# Side-chain recognition between a minibinder and a tetratricopeptide repeat protein

The target is a tetratricopeptide repeat protein from Acidobacteriota.

Target sequence: MLTQFLEQNPNDAFARYGLAMEYSNLGQTETALQQFSRLLELHPDYTNGYFMAAQTLAKAERNEEARAMLQKGLESARRTGNRHAQSEMQAMLDELS

Starting minibinder: MSEEERLERFLRILIVVSRLVRLYLATGEEEGLEVIERVIRQSAGGDEEMVRSLLEIVRRAVAAAEALNPEFVERRRRARRRRAAA

Computed backbone of the complex, before any changes:
């Protein structure tokens, strides 16, 4: 259903974020990351996308990639003034170090 | 469309909508409600009573979260401030 919606609405950030989260929760890590990558390519300032992609990567024990994603997310949070997201991502980055 | 087919469509939409509502509650982004409404309308195939019923369920779920989930209320407040400042 979401894939059909995205066929008609390919630039919708919230629906693509929802699809990526669905794949992540099912344990389909690579498919989730492809959707997160597409989301962030289309919406570079979708700050929550970076955070959830990093959590997906960390869950798969891909910590270097998770750290890189968090650093991109911190830049996005700074650009959008999202101090709460900045705080959450910094805490996760510190845990991964 | 038969009553059984109509009920099946309703339930399929409700499953997807429930997942999107959970995502909206976790983020507080008002864009999420607009997307949920579009998904409902696009999926209901012109059945306005089905649309109305699904939107009522969403409204009730959001109202419950407003009453019972202070983290959601705070997330939405922050998101609204960012949107107003943009």
């Amino acid at each position: 259903m979401l894939t059909q919606f995205l066929e008609q609405n390919p630039n919708d950030a919230f629906a693509r974020y929802g699809l990526a989260m669905e794949y992540s929760n099912l344990g389909q890590t690579e498919t989730a990351l492809q959707q997160f990558s597409r989301l962030l390519e289309l919406h570079p300032d979708y700050t929550n996308g970076y955070f959830m992609a990093a959590q997906t990567l960390a869950k798969a024990e891909r910590n270097e990639e998770a750290r890189a994603m968090l650093q991109k997310g911190l830049e996005s949070a700074r650009r959008t003034g999202n101090r709460h997201a900045q705080s959450e991502m910094q805490a996760m980055l510190d845990e991964l170090s | 469309m038969s009553e059984e087919e109509r009920l099946e469509r309703f339930l399929r939409i409700l499953i997807v909508v429930s997942r999107l509502v959970r995502l909206y509650l976790a983020t507080g982004e008002e864009e999420g409600l607009e997307v949920i409404e579009r998904v409902i309308r696009q999926s209901a195939g012109g059945d306005e009573e089905m649309v109305r019923s699904l939107l009522e369920i969403v409204r009730r779920a959001v109202a419950a979260a407003e009453a019972l989930n202070p983290e959601f209320v705070e997330r939405r407040r922050r998101a609204r401030r960012r949107r107003a400042a943009a």

Every structure and every change in binding described here is a computed prediction, not a measurement.

## The first helix and its neighbours

The first candidate, R19→L + A26→H, is a better predicted binder than the starting design. Both positions lie on the binder's first helix. R19 forms a salt bridge with target E22, and leucine replaces that charge pairing with simple packing against the same residue. A26 has no lasting contact, whereas the larger histidine just reaches target Y17, N48, M52 and E88. Binder L23 also gains a contact with target M21. An exposed salt bridge competes with water and may be cheap to give up, but the benefit cannot be assigned to either edit alone. Both are kept, and this design becomes the parent, the best so far and the basis for further edits.

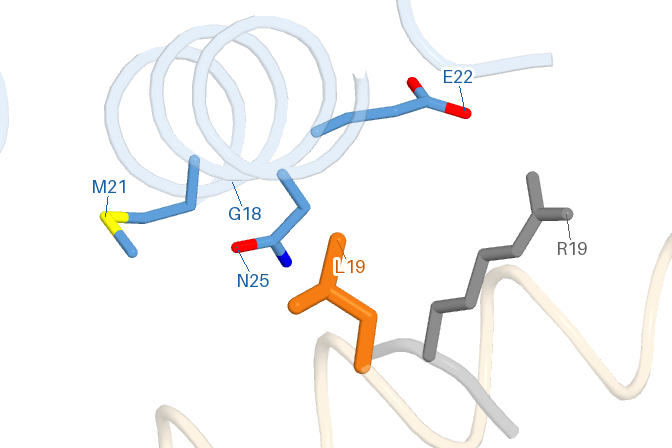
R19→L beside target G18, M21, E22 and N25, with the old side chain in gray, the new one in orange and target residues in blue. Throughout, dashed lines are the polar contacts of just the one model drawn; only those that persist from model to model count as bonds in the text.

With L20→Y + H26→L, predicted affinity is far lower. In the parent, binder L20 rests against the nonpolar target residues L2 and F14, while H26 only grazes the target. The candidate has no reliably modelled binding arrangement, so its new contacts are unknown. Tyrosine plausibly brings too much bulk, along with a hydroxyl that is costly to bury, although the loss of histidine may also contribute.

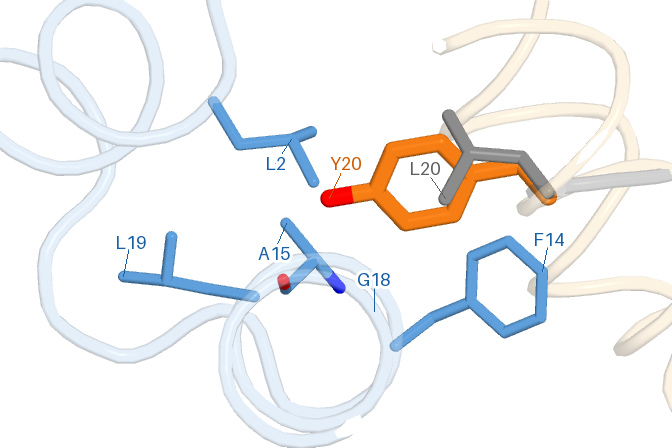
L20→Y superimposed on the parent's pose, among target residues L2, F14, A15, G18 and L19.

The candidate L20→F + L23→M + E29→L comes out far behind in the prediction. It alters both binder leucines that meet target F14: L20, which also touches target L2, and L23, which also touches target Y17 and M21. E29, in the following loop, merely brushes target Y46. The model cannot settle on a placement for this binder. Reshaping two neighbouring hydrophobic contacts is a likely cause, but this candidate does not separate the three edits.

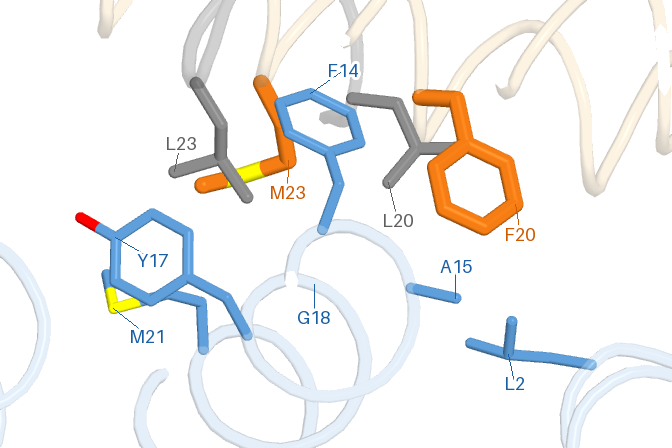
L20→F and L23→M with target L2, F14, A15, Y17, G18 and M21.

## The two helices around target F5 and F14

T27→E + V35→K + V39→A is predicted to be strongly deleterious. On the parent's second helix, V35 sits among target F5, D12, F14 and A15, and V39 meets target L2 and F5. T27, on the first helix, lightly touches target Y17 and N48. No dependable complex emerges for the candidate. Lysine might seem a natural partner for target D12, but it would put a long, charged chain into mostly nonpolar surroundings, while alanine would remove packing nearby. Either effect, or the new charge at position 27, could account for the loss.

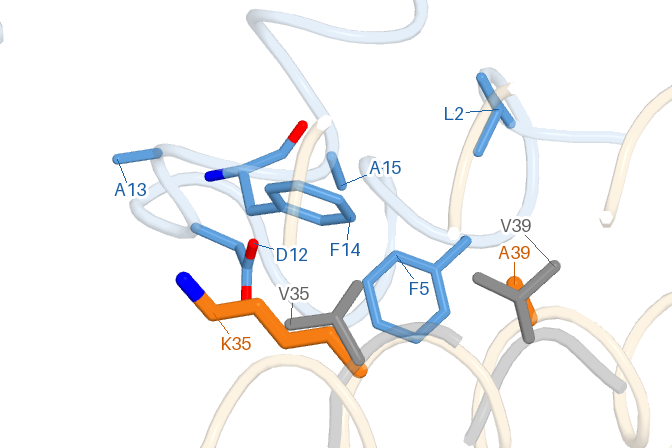
V35→K and V39→A overlaid on the parent's pose, near target L2, F5, D12, F14 and A15.

L20→F alone makes the design much less likely to bind, by the model. The leucine's fit against target L2 and F14 gives way to a complex too uncertain to interpret. Phenylalanine is also hydrophobic, so the site appears to select for size and shape, accepting a branched aliphatic chain where a rigid ring fits poorly. This edit would suffice to explain the earlier loss with L20→F + L23→M + E29→L, and it suggests that tyrosine's difficulty goes beyond its hydroxyl.

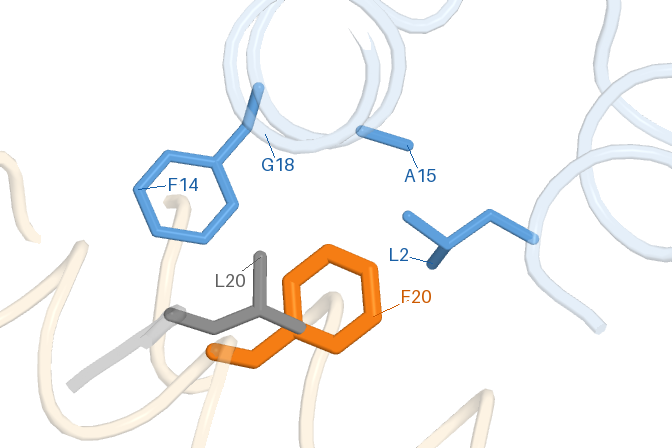
L20→F next to target L2, F14, A15 and G18.

E29→Q + V35→L gives a far poorer predicted binder. Binder E29 has only a glancing contact with target Y46, whereas V35 is surrounded by target F5, D12, F14 and A15. The new side chains cannot be placed with confidence. Leucine is longer than valine and branches farther from the backbone, so crowding at position 35 is a reasonable inference, though the loop edit is not excluded.

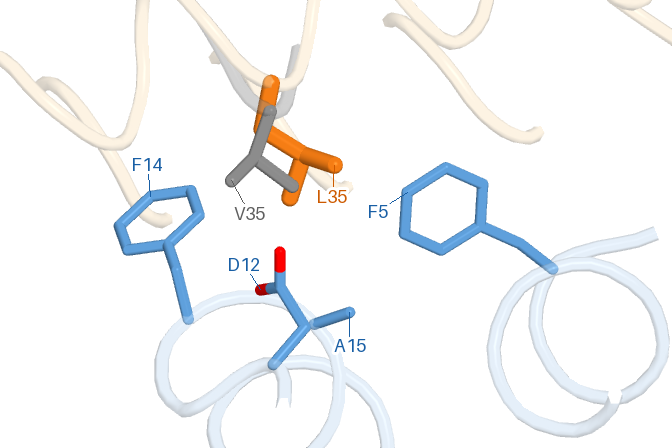
V35→L among target F5, D12, F14 and A15.

## The fourth helix

The prediction for R78→L + R82→E is essentially neutral, and the parent stays. These arginines on the binder's fourth helix lie against target H84 and N82, respectively, and neither replacement keeps a stable contact. Elsewhere, binder L19 picks up target M21, and binder V35 loses its contact with target D12. The arginine contacts seem to contribute little, unless the other adjustments offset their loss. A contact seen in a structure need not be one on which binding depends.

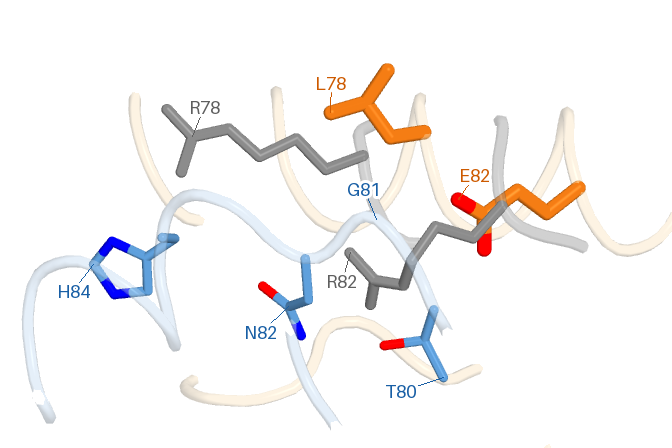
R78→L and R82→E opposite target T80, G81, N82 and H84.

Predicted affinity is much lower for V35→E + R75→Y + R82→W. In the parent, R75 skims target H84, R82 rests on target N82, and V35 occupies the site beside target D12 and F14. The candidate yields no trustworthy bound structure. Glutamate at position 35 would bring a negative charge close to both an aspartate and nonpolar side chains, which makes it the chief suspect. The two new aromatic residues on the fourth helix are not tested separately.

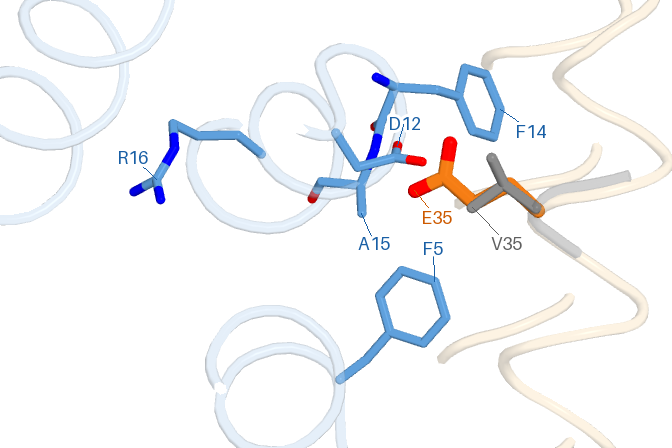
V35→E placed on the parent's pose, with target F5, D12, F14, A15 and R16.

## The surface formed by target F14, Y17 and M21

On its own, L23→M comes out behind in the prediction. Methionine touches the same target residues as leucine, F14, Y17 and M21, and binder T27 even settles more firmly against target Y17. The contacts therefore do not explain the decline. One possibility is that the flexible, unbranched methionine gives up more freedom on binding or fills the space less snugly.

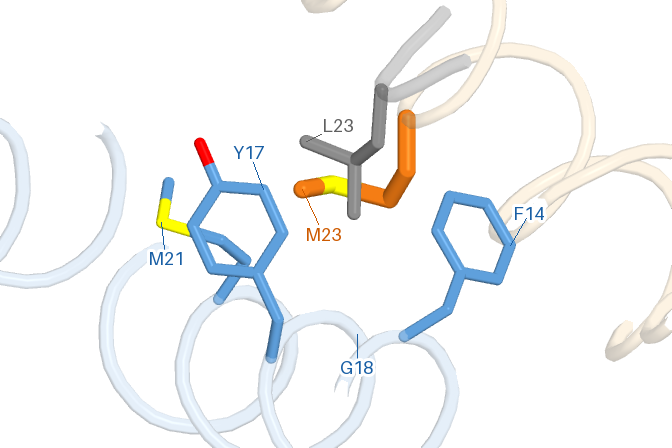
L23→M against target F14, Y17, G18 and M21.

L23→I leaves predicted affinity about where it is. Isoleucine also preserves the contacts with target F14, Y17 and M21. Taken with the methionine result, this suggests that the surface prefers a branched aliphatic side chain but tolerates a change in where the branch lies. The parent retains L23.

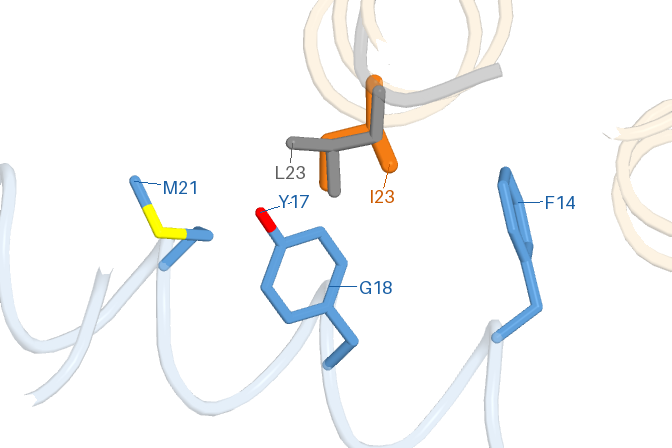
L23→I against target F14, Y17, G18 and M21.

## The region of target N9 and D12

With V35→T, the design is more likely to bind, by the model. Threonine has nearly the shape of valine, with a hydroxyl in place of one methyl group. It keeps the packing against target F5, D12, F14 and A15 and adds a hydrogen bond to D12. Farther along the second helix, binder Q42 gains a hydrogen bond to target N9. The likely advantage is that threonine supplies a polar partner without demanding more room, unlike the lysine, leucine and glutamate of earlier candidates. T35 is carried forward in the new parent.

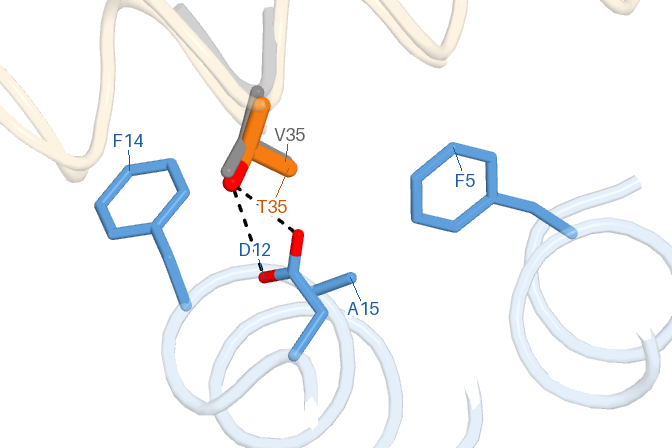
V35→T surrounded by target F5, D12, F14 and A15.

The pair Y24→L + Q42→M is predicted to be deleterious. Leucine at position 24, on the first helix, makes fuller contact with target F14 than tyrosine does. Methionine at position 42 keeps target F5 and reaches target Q4, but loses glutamine's hydrogen bond to target N9. Binder R78 also parts from target H84. The added packing may fail to repay the lost hydrogen bond, although removing tyrosine could carry a cost of its own.

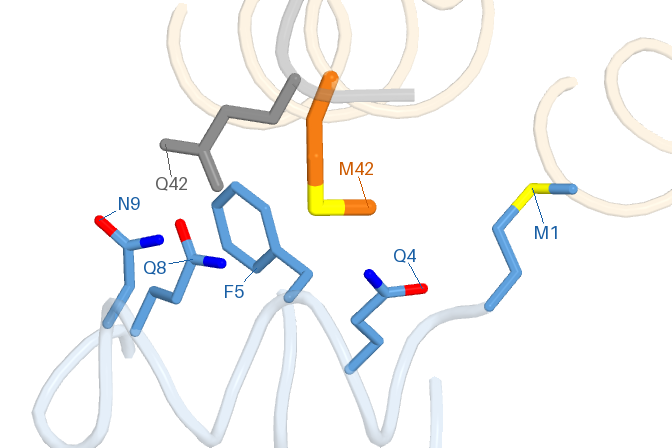
Q42→M near target M1, Q4, F5, Q8 and N9.

Y24→W + I36→S + S43→A is a poorer predicted binder than the parent. Tryptophan, like tyrosine, only brushes target F14. On the second helix, serine gives up the light contact of I36 with that same ring, and alanine preserves the contact of S43 with target M1. Binder Q42 gains a contact with target Q8. These small changes offer no clear explanation; replacing isoleucine with a small polar residue might weaken packing within the binder itself.

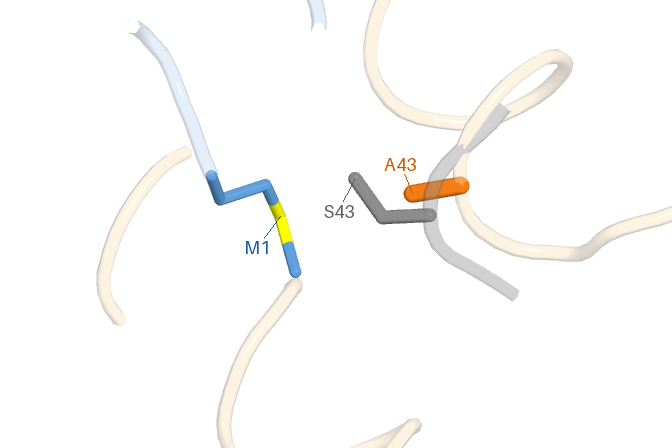
S43→A beside target M1.

The prediction puts Y24→L + R38→I far behind. In the parent, R38 on the second helix lies against target F5 and forms a salt bridge with target D12. Isoleucine keeps only the F5 contact. Nearby, binder T35 loses its packing with target D12, and binder Q42 loses both target F5 and its hydrogen bond to target N9. There are gains, with binder L24 meeting target F14, binder L19 meeting target M21, and binder E29 packing and hydrogen bonding with target Y46, but they do not compensate. The pattern suggests that R38 helps organize the surrounding polar contacts.

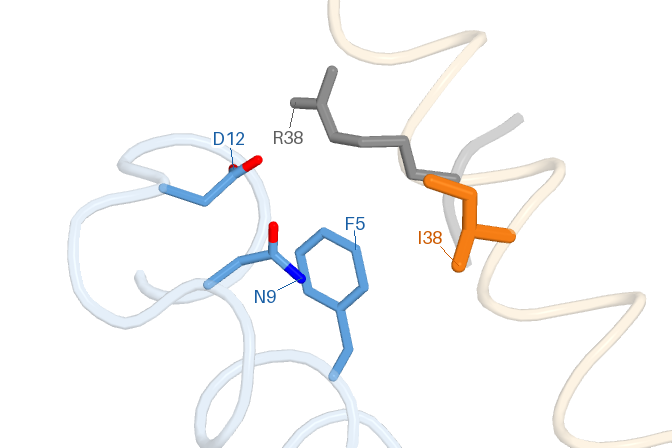
R38→I with target F5, N9 and D12.

For E29→K + R38→M, the model gives a much lower affinity. Binder E29 has no persistent contact in this parent, and lysine reaches from the loop to target Y46. Methionine imitates the long hydrocarbon stem of arginine and still lies against target F5, but it has no charge to pair with target D12. The missing salt bridge is shared with the preceding candidate and is the likelier cause, although the charge reversal in the loop may matter too.

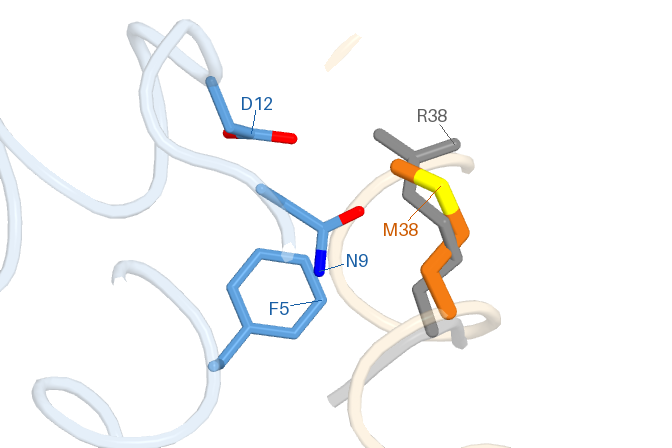
R38→M with target F5, N9 and D12.

## The target's amino-terminal segment and the outer contacts

I13→V + T27→V + R82→K is much less likely to bind, by the model. On the first helix, V13 retains isoleucine's contact with target M1. V27 rests against target Y17, where threonine lightly touches target F14, Y17 and N48. K82 only grazes target T80 and N82, loosening arginine's contact with N82, while binder Q42 gains a hydrogen bond to target Q8. These contacts do not account for so large a decline. Edits that each look conservative can still be costly as a set.

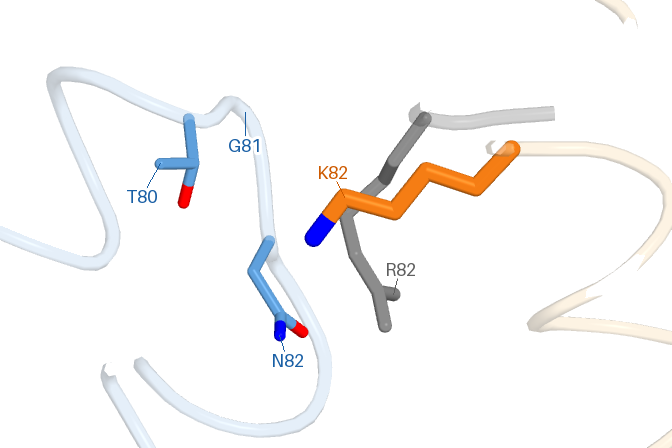
R82→K near target T80, G81 and N82.

As a single edit, R38→I is predicted to be strongly deleterious. Contact with target F5 survives, but the salt bridge to target D12 disappears and the binder shifts on the target. The loss seen with Y24→L + R38→I thus needs no contribution from position 24. Since isoleucine and methionine both keep the F5 contact, arginine's value probably lies in combining that packing with a positive charge that reaches D12.

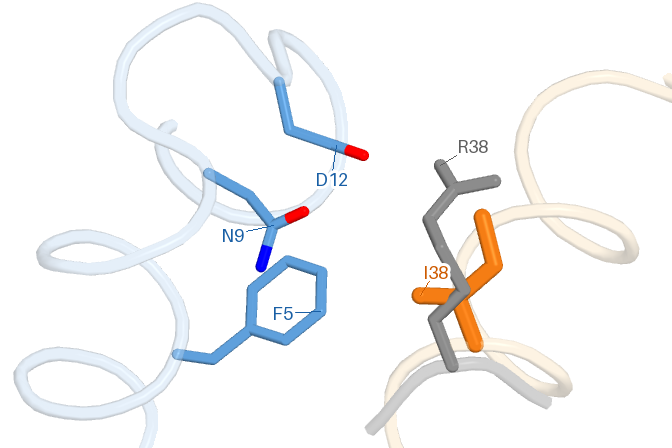
The single edit R38→I beside target F5, N9 and D12.

V16→T + Q42→E + A61→S comes out ahead in the prediction. On the first helix, T16 packs against target M1 and L2 as valine does. On the second, E42 keeps glutamine's contact with target F5 and its hydrogen bond to target N9. Position 61, on the third helix, has no lasting target contact before or after. The unchanged partners leave the gain unexplained. A carboxylate may accept a stronger hydrogen bond from N9, but no edit can be credited individually. All three enter the parent.

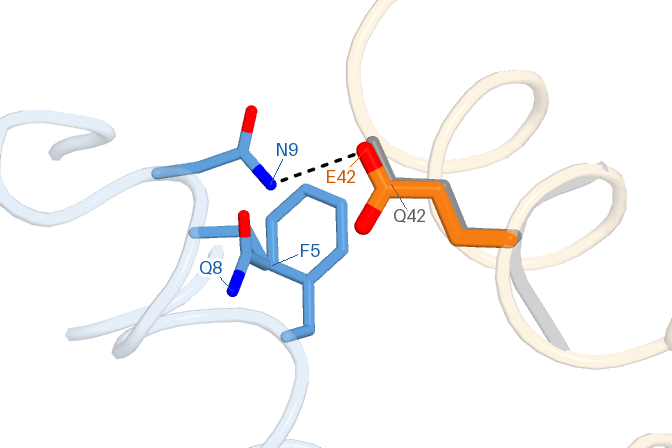
Q42→E alongside target F5, Q8 and N9.

E3→R + I13→V is about level with the parent in the prediction and is not kept. Position 3, near the beginning of the first helix, makes no sustained target contact with either charge. Valine at position 13 still reaches target M1. This apparent tolerance suggests that I13→V is not the main cause of the loss with I13→V + T27→V + R82→K. Because R82 is also replaced in a neutral candidate, suspicion falls on T27→V, though the parents differ and that edit is never isolated.

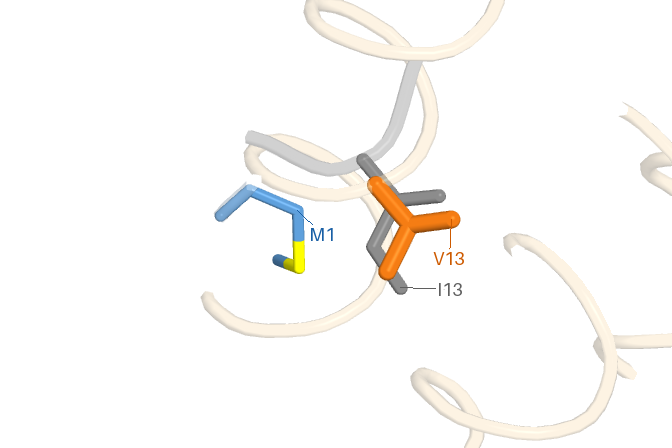
I13→V beside target M1.

## The interface as a whole

The best design carries V16→T + R19→L + A26→H + V35→T + Q42→E + A61→S. It is a far better predicted binder than the starting design, and its interface is modelled with confidence.

Final sequence: MSEEERLERFLRILITVSLLVRLYLHTGEEEGLETIERVIRESAGGDEEMVRSLLEIVRRSVAAAEALNPEFVERRRRARRRRAAA

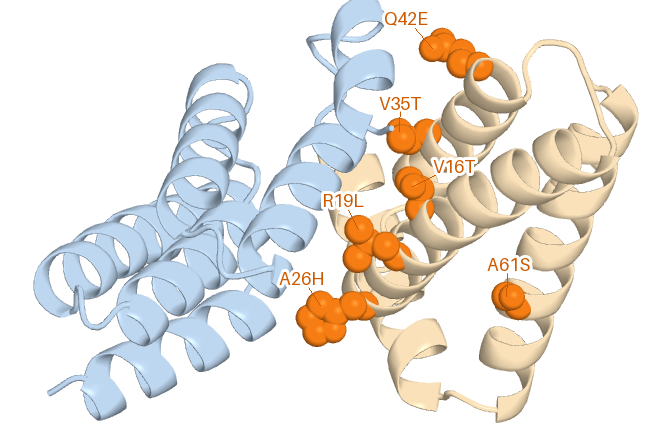
The whole final complex, with the target in pale blue, the binder in pale orange and the side chains that differ from the start as orange spheres.

The predictions favor a binder whose first two helices cover target M1, L2, F5, F14, Y17 and M21 with compact, mostly branched side chains. Binder position 20 is best served by leucine, and position 23 by leucine or isoleucine. Binder I13, T16, I36, V39 and S43 complete this surface, with L19 resting against target E22 and the loop residue E29 hydrogen bonding to target Y46. The contacts of the fourth helix with target N82 and H84 appear more dispensable.

Around target N9 and D12, the predictions favor side chains that both pack and make a polar interaction. These are threonine at binder position 35 for a hydrogen bond to D12, arginine at 38 for a salt bridge to D12, and glutamate or glutamine at 42 for a hydrogen bond to N9. All three also lie against target F5.

The clearest things to avoid are an aromatic ring at binder position 20, methionine at 23 and a purely hydrophobic replacement for R38. On the weaker evidence of combined edits, the predictions also disfavor larger or charged residues at position 35 and suggest caution in replacing binder Y24 or T27.